A phenylalanine on a helix, with isoleucines and lysines along the turns before it, is the landmark of this site on a bacterial short chain dehydrogenase. The binder is a 119-residue nanobody. Every structure and every effect on binding described here comes from computation, not from an experiment.

Target sequence: MKLKDKVAVITGSSKGIGAGIAKEYAKEGAKVVVNYASSKESADRVVAEITRNGGTAIAVQADISKIADIKRLFEEVNKAYGKLDILVNNASVWRYEMLAD

Starting nanobody: QVKLQESGGGLVQPGGSLRLSCASSVPLDNLIEMGWYRQAPGKQRELVAGILLADMTRYADSVKGRFTISRDDAKNTVFLQMNSLTTEDTAVYYCNAVALEGGGFVQYWGQGTQVTVSS

This is the structural model for those sequences.
């Protein structure tokens, strides 16, 4: 298992590509945080699938566009797992177009 | 824009210590993470240590127990205390910051500071 005992946060991971990453990381042995902004039911389903397959995951609400939410997310990760090894930013919004280079 | 200025590199004997500093042009609470990467000749850049919001820290396995990352919010500065240095720690050390910009994460890098561990 390539990610055994690693703690990973995948932003925007209640649906789509992010959910796929979360499930694959859990399959590789990571302890996963499924992040969602508003889709708690979807996040809970991802967590349930991971735990049913013998993996470890929790769901945490955070709006990644807000630094205070990110700090609270990290506090919850610290409480649950005691560290953070991997942060995958999957919940990006349009922002790259605002960078002139 | 986040500007990063490293200092504290230099030449040290095996078993010695160095303390690196990285000053940020913005308050550290505005940054998701600050940290240090290093690149030795012929190798890829690798994480050394990071300090995140909520003061969680992370370390490469090769430096755990020897290196300590810390922050001073009043000075907008992150430090890397490097103890028990070996020749394998010789590298350019780069300060890195991860900022939140428009809901996504953007990395900023310093110019690097040379650390040389040699008799």
């Amino acid at each position: 298992m390539k990610l055994k005992d690693k703690v990973a946060v995948i932003t925007g991971s209640s649906k789509g590509i992010g959910a796929g990453i979360a499930k694959e990381y859990a399959k590789e042995g990571a302890k996963v945080v499924v992040n969602y902004a508003s889709s708690k039911e979807s996040a809970d389903r991802v967590v349930a699938e991971i735990t049913r397959n013998g993996g470890t995951a929790i769901a945490v609400q955070a709006d990644i566009s807000k630094i205070a939410d990110i700090k609270r997310l990290f506090e919850e990760v610290n409480k649950a797992y005691g560290k953070l090894d991997i942060l995958v930013n999957n919940a990006s919004v349009w922002r790259y177009e605002m960078l002139a280079d | 824009q986040v500007k990063l200025q490293e200092s504290g590199g230099g030449l040290v004997q095996p078993g010695g210590s160095l303390r690196l500093s990285c000053a940020s042009s913005v308050p550290l609470d505005n940054l998701i993470e600050m940290g240090w990467y290093r690149q030795a000749p012929g190798k890829q850049r690798e994480l050394v240590a990071g300090i995140l919001l909520a003061d969680m820290t992370r370390y490469a396995d090769s430096v755990k127990g020897r290196f300590t990352i810390s922050r001073d919010d009043a000075k907008n500065t992150v430090f890397l205390q490097m103890n028990s240095l070996t020749t394998e720690d010789t590298a350019v050390y780069y300060c890195n910051a991860v900022a939140l910009e428009g809901g996504g994460f953007v990395q900023y890098w310093g110019q690097g500071t040379q650390v040389t561990v040699s008799s």

Numbering runs sequentially along each chain and follows no antibody scheme. At the start, the binder's CDR2 gathers around target F74, CDR1 touches target I70 and F74, and CDR3 reaches from target S65 across to N89. Each variant makes one replacement in the incumbent, the best design so far.

The first replacement is F to E at position 105, in CDR3, where the phenylalanine rests against target I70, L87 and N89. Predicted affinity for this variant goes down sharply. The glutamate hydrogen-bonds to N89, but the binder shifts and the packing is lost. A polar bond is probably poor compensation for putting a charge beside hydrophobic side chains.

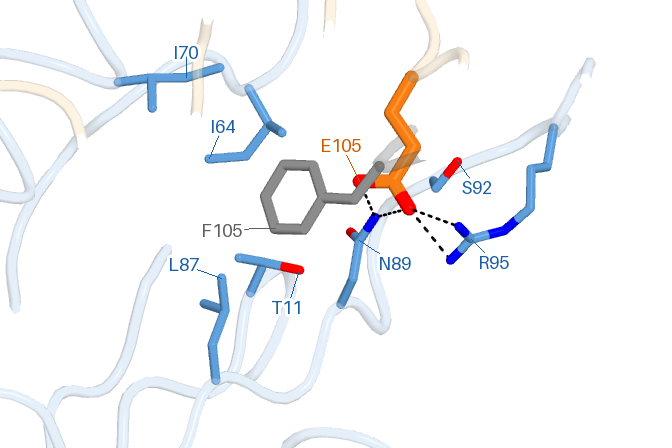
F to E at position 105, with the old side chain gray, the new one orange and target residues, including I70, L87 and N89, blue. In every panel, a dashed line is a polar contact in that particular model; only those that persist from model to model count as bonds in the text.

In CDR2, L to V at position 52 shortens a side chain that touches target F74 and L84. The variant's affinity probably sinks far below the incumbent's. No reliable bound arrangement is predicted, so there are no new contacts to inspect. Valine is also hydrophobic, which suggests that leucine's reach and shape matter here.

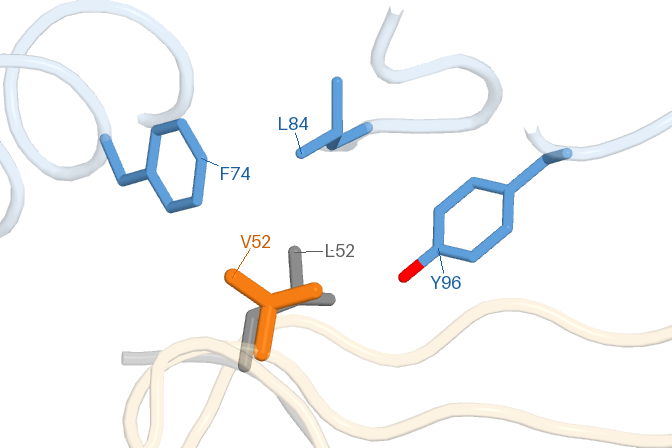
L to V at position 52, with target F74, L84 and Y96.

M to R at position 56 puts a positive charge where the CDR2 methionine lies along target F74, N78, K83 and L84. This replacement is expected to lower affinity for the target greatly. The binder can no longer be placed with confidence. Arginine may be a poor match for both the nonpolar surface and the like charge of K83.

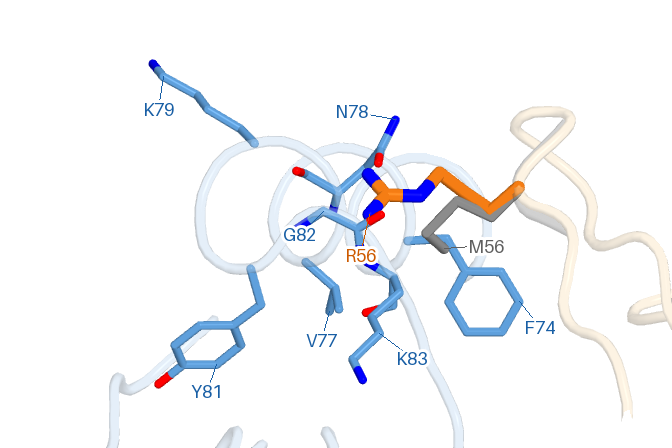
M to R at position 56, with the variant laid onto the earlier pose near target F74, N78 and K83.

F to L at position 105 swaps the ring that meets target I70, L87 and N89 for a smaller hydrophobic group. Against the target, this makes for a worse predicted binder. Leucine keeps only the contact with N89. It costs less than glutamate, but seems too small to reach I70 and L87.

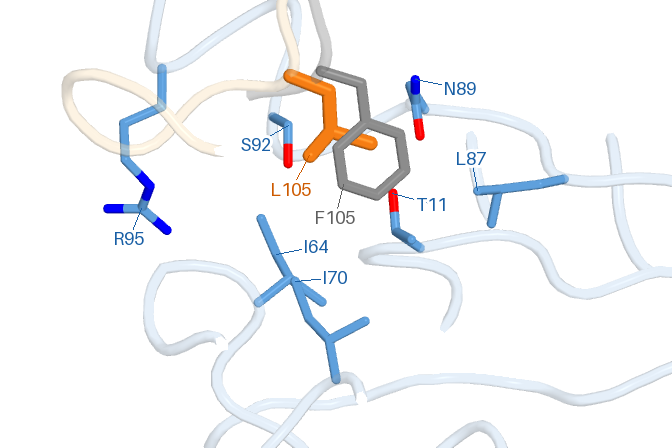
F to L at position 105, among target residues including I70, L87 and N89.

In CDR1, I to Y at position 32 enlarges a residue that sits against target I70 and F74. The variant is predicted to perform far worse than the incumbent. No convincing complex emerges, possibly because the space beside the helix cannot hold a ring and its hydroxyl.

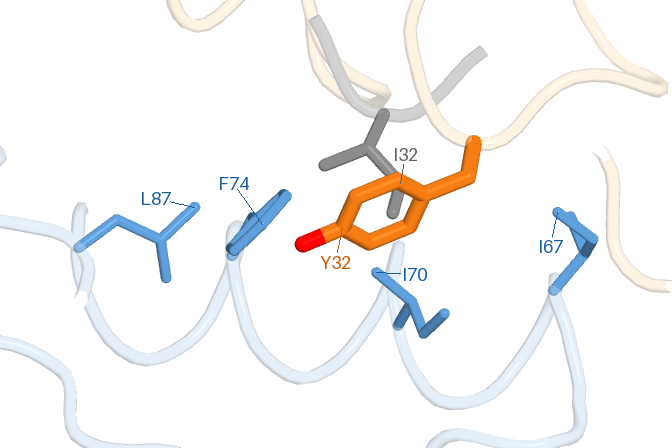
I to Y at position 32, with target I67, I70, F74 and L87.

R to N at position 58 removes the charge from a CDR2 residue that only grazes target L84 and D85. Predicted affinity stays about the same, and the incumbent remains. The asparagine hydrogen-bonds to the backbone of L84, and the binder shifts, bringing its F105 and Q107 against target W94. The new arrangement appears to be an even trade for the old.

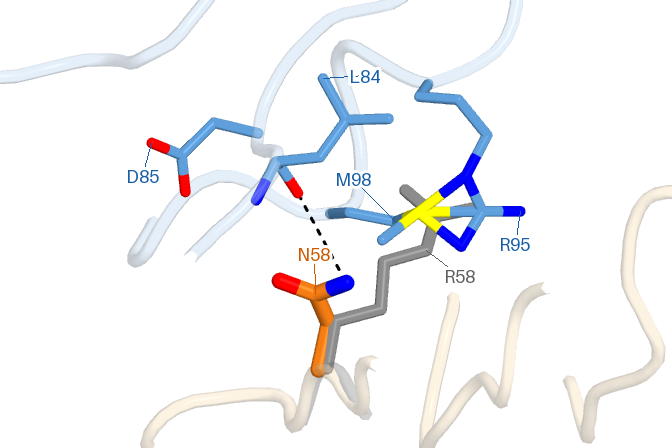
R to N at position 58, with the old binder laid onto the new pose near target L84, D85, R95 and M98.

L to I at position 53 moves the branch point of a CDR2 side chain lying on target I67, I70, K71 and F74. The variant's affinity probably stays level with the incumbent's in the model, and the replacement is not kept. Isoleucine holds I67, K71 and F74 but lets go of I70, while binder A54 loses target E75. Similar size and hydrophobicity seem to be enough.

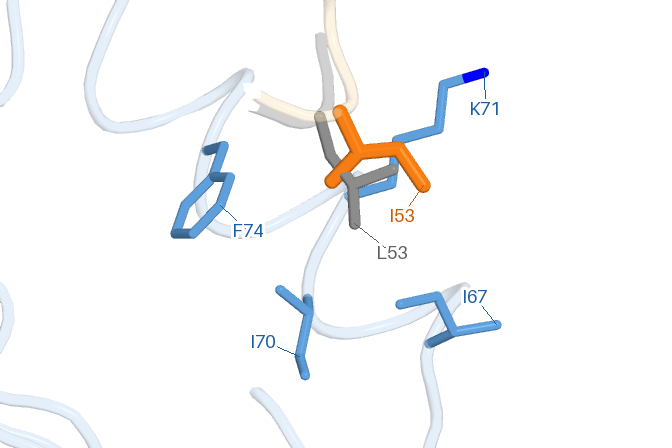
L to I at position 53, with target I67, I70, K71 and F74.

L to F at position 53 sets an aromatic ring on the same patch of target I67, I70, K71 and F74. It is expected to lower affinity substantially. The ring touches only K71 and F74, binder A54 loses target F74 and E75, and binder F105 loses target L87. The extra bulk likely disturbs the surrounding fit, and a new salt bridge from binder D61 to target K6 does not make up for it.

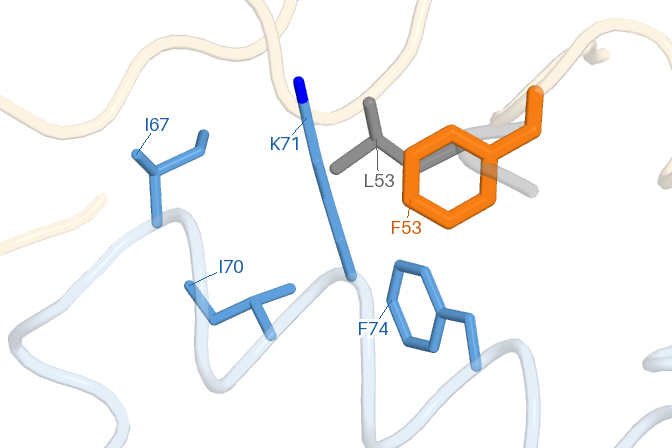
L to F at position 53, beside target I67, I70, K71 and F74.

L to G at position 53 removes the side chain covering target I67, I70, K71 and F74 altogether. This makes for a much worse binder in the prediction, with no dependable placement on the target. Lost packing and a looser backbone are plausible causes. Taken together, the variants here point to a need for a medium-sized aliphatic residue.

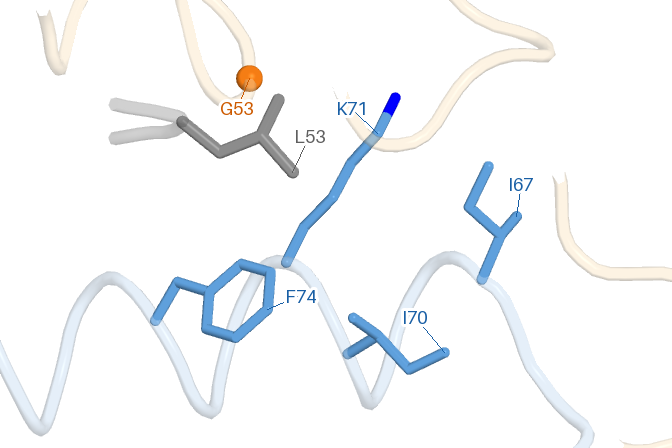
L to G at position 53, with target I67, I70, K71 and F74.

In CDR3, G to Y at position 104 adds a ring where glycine just brushes target N89 and S92. The variant is predicted to perform on par with the incumbent and is not carried forward. Tyrosine settles against target S92 and V93, but this contact may be too peripheral to add much.

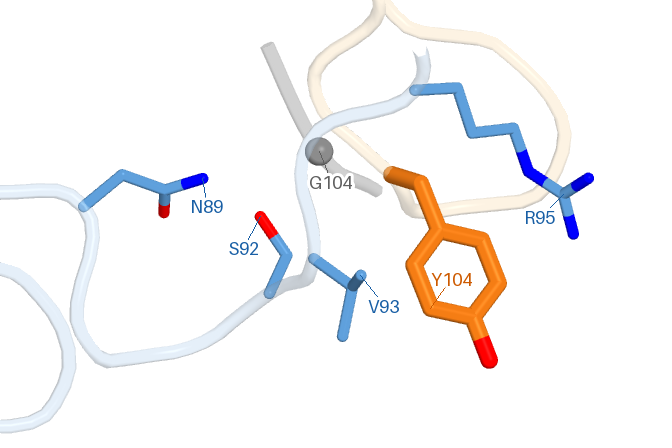
G to Y at position 104, with target N89, S92, V93 and R95.

F to Y at position 105 adds a hydroxyl to the ring that contacts target I70, L87 and N89. Predicted affinity goes down. The binder moves, the tyrosine lies against target W94 instead, and binder L100 loses target I70. As with glutamate, the original niche appears to disfavor a polar group.

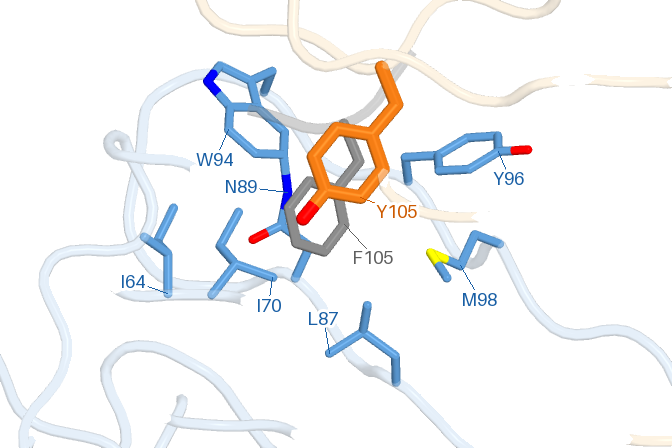
F to Y at position 105, among target residues including I70, L87, N89 and W94.

I to L at position 32 reshapes the side chain touching target I70 and F74 without changing its size. Modelled affinity probably stays level with the incumbent's, so isoleucine remains. Leucine keeps I70 and exchanges F74 for target I67, apparently fitting where the bulkier tyrosine does not.

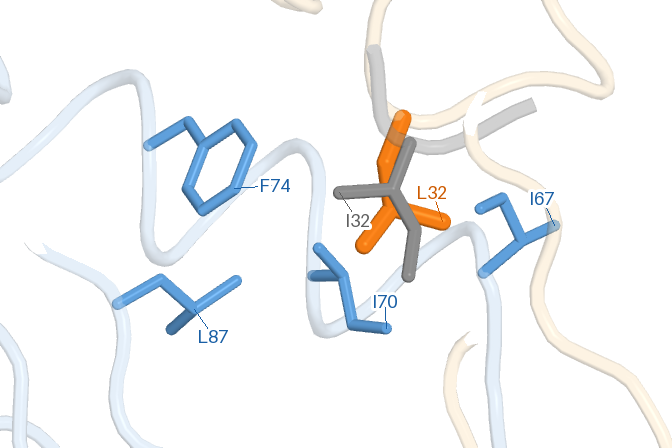
I to L at position 32, with target I67, I70, F74 and L87.

N to I at position 30 makes a CDR1 residue hydrophobic where it has only a glancing contact with target I67. This is expected to leave affinity essentially intact, and it is not adopted. Isoleucine still only skims I67, and binder M56 loses target K83. The position is probably too far from the surface for hydrophobicity to pay.

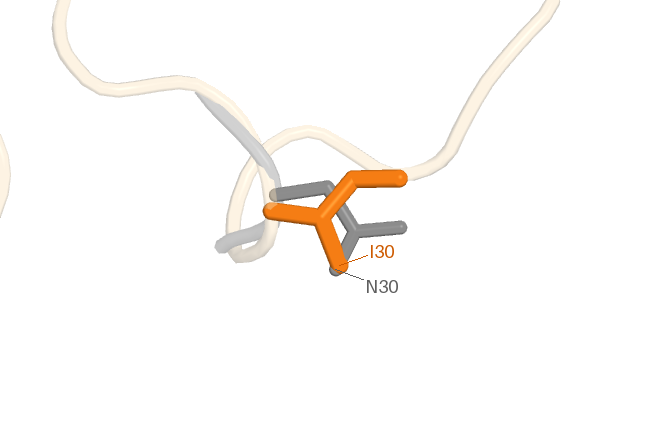
N to I at position 30, with no target residue close enough to be drawn.

V to P at position 106 alters a CDR3 residue with no steady contact on the target. It makes for a better predicted binder, and this variant becomes the incumbent. Proline has no steady contact either, so contacts do not explain the gain. One possibility is that its restricted backbone steadies the loop next to binder F105.

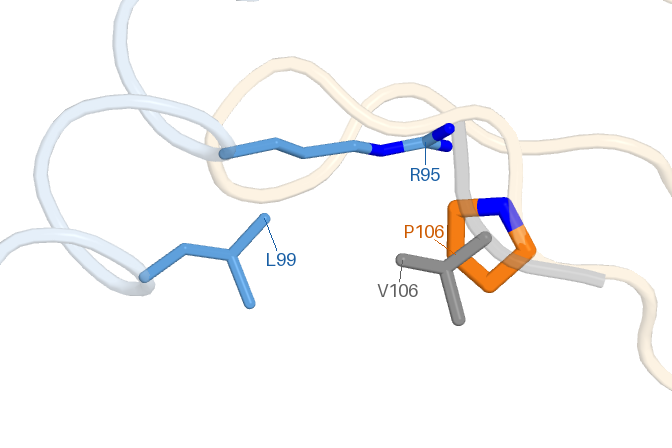
V to P at position 106, with target R95 and L99.

With binder P106 in place, I to L at position 32 is tried again, the isoleucine still touching target I70 and F74. The variant is predicted to perform worse than the incumbent. The binder shifts and leucine keeps only F74. Binder L52 loses target F74, and binder L53 loses target I67 and I70. These losses seem to outweigh a new backbone hydrogen bond between binder D29 and target K71, and new contacts from binder A54 and M56 to target N78 and V77, respectively. A replacement tolerated in one background can be costly in another.

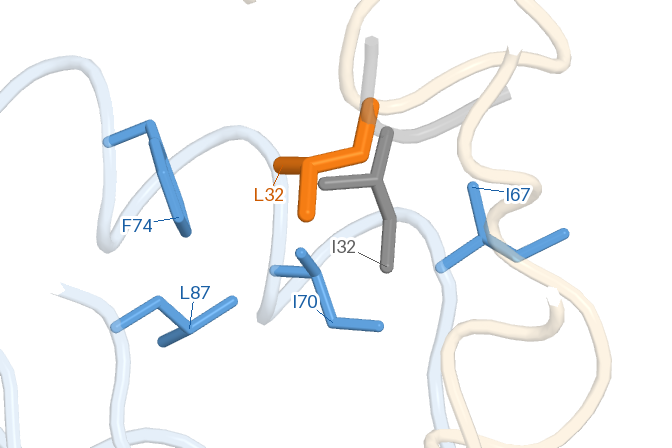
I to L at position 32, beside target I67, I70, F74 and L87.

D to R at position 29 reverses the charge of a CDR1 residue that scarcely reaches target I67. Predicted affinity stays about the same, leaving the incumbent in place. Arginine makes the same faint contact, which suggests that charge matters little at this edge.

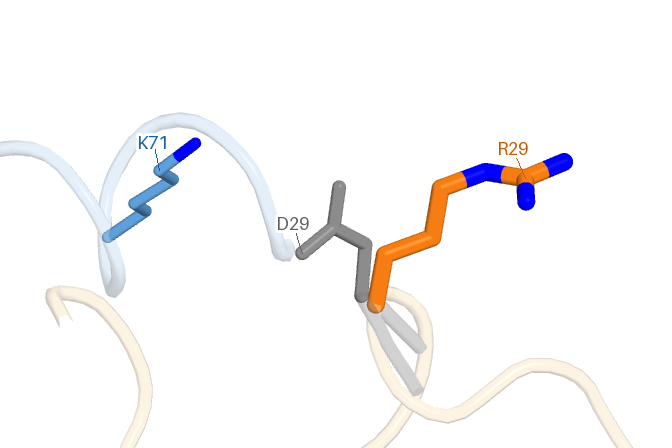
D to R at position 29, with target K71.

L to Y at position 100 introduces a ring where the CDR3 leucine nestles among target S65, K66, I67 and I70. Computed affinity probably sinks far below the incumbent's. Tyrosine touches target I64, S65 and I70 and hydrogen-bonds to the I64 backbone, while binder D29 gains a salt bridge with target K71. However, the contacts with K66 and I67 go, and binder L53 loses I70. The polar gains likely cannot replace a close hydrophobic fit at the start of the helix.

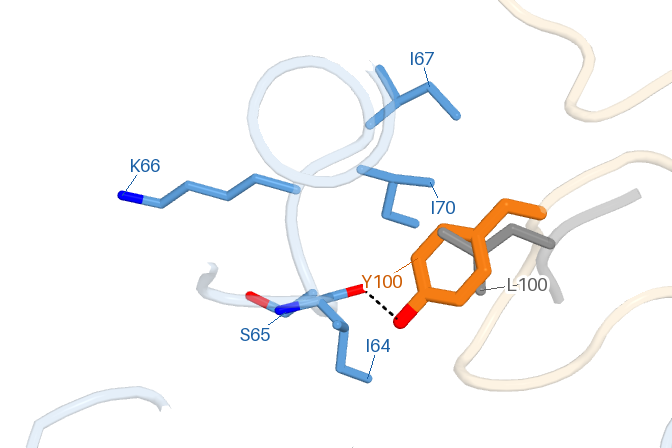
L to Y at position 100, with target I64, S65, K66, I67 and I70.

L to P at position 100 puts a compact, rigid residue in place of that same leucine on target S65, K66, I67 and I70. This is expected to lower affinity. Proline reaches only I67, so it is probably too short to cover the patch, and it may also bend the loop.

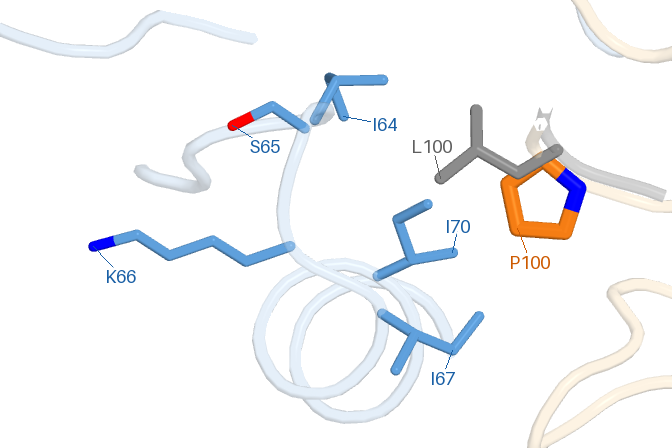
L to P at position 100, beside target I64, S65, K66, I67 and I70.

G to L at position 103 gives a side chain to a CDR3 residue whose backbone hydrogen-bonds to target N89. Against the target, this makes for a better predicted binder, and the replacement is kept. The hydrogen bond survives, and leucine now leans on target S65 and R95. It probably fills unused space, perhaps along the nonpolar stem of the arginine.

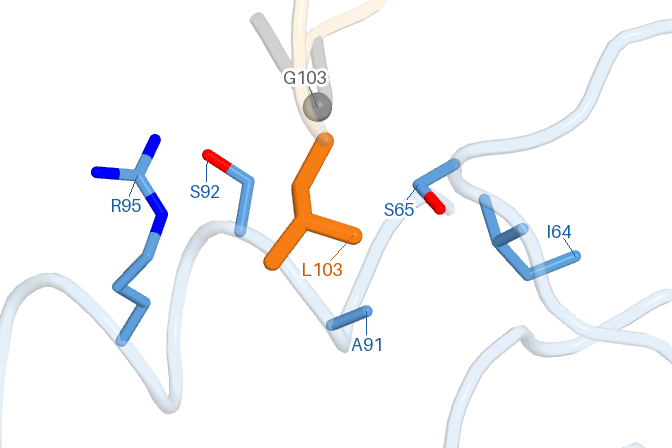
G to L at position 103, with target I64, S65, A91, S92 and R95.

The best design overall carries V to P at position 106 and G to L at position 103. It is predicted to bind far better than the starting nanobody, and its interface is modelled with confidence. In that model, binder R58 hydrogen-bonds to the backbone of target D85, and binder F105 touches target T11 and I64 as well as I70, L87 and N89.

Final nanobody: QVKLQESGGGLVQPGGSLRLSCASSVPLDNLIEMGWYRQAPGKQRELVAGILLADMTRYADSVKGRFTISRDDAKNTVFLQMNSLTTEDTAVYYCNAVALEGLGFPQYWGQGTQVTVSS

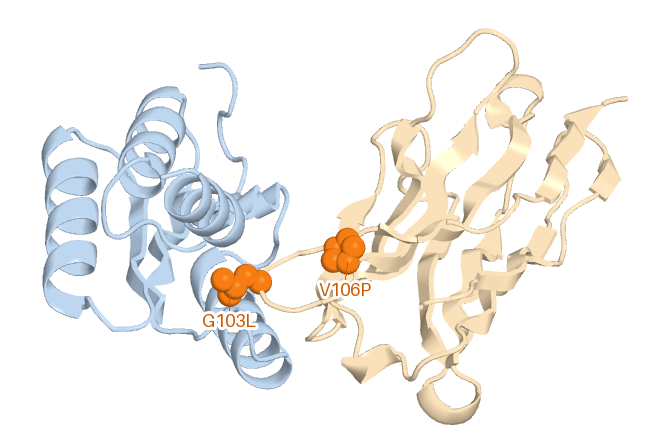
The whole final complex, with the target pale blue, the binder pale orange and the side chains that differ from the start as orange spheres.

The predictions favor a binder that covers target I67, I70, F74, L84 and L87 with closely fitted hydrophobic side chains. On the binder, that means isoleucine at 32, leucine at 52, leucine or isoleucine at 53, methionine at 56, leucine at 100 and phenylalanine at 105. CDR3 does best with proline at 106 and with leucine at 103, which adds packing while keeping the backbone hydrogen bond to target N89. The replacements tried at binder positions 29, 30, 58 and 104 make little difference. The predictions argue against aromatic rings at 32, 53 and 100, smaller side chains at 52, 53, 100 and 105, arginine at 56, and polar groups at 105. Nor do they reward a new hydrogen bond or salt bridge that comes at the expense of hydrophobic packing.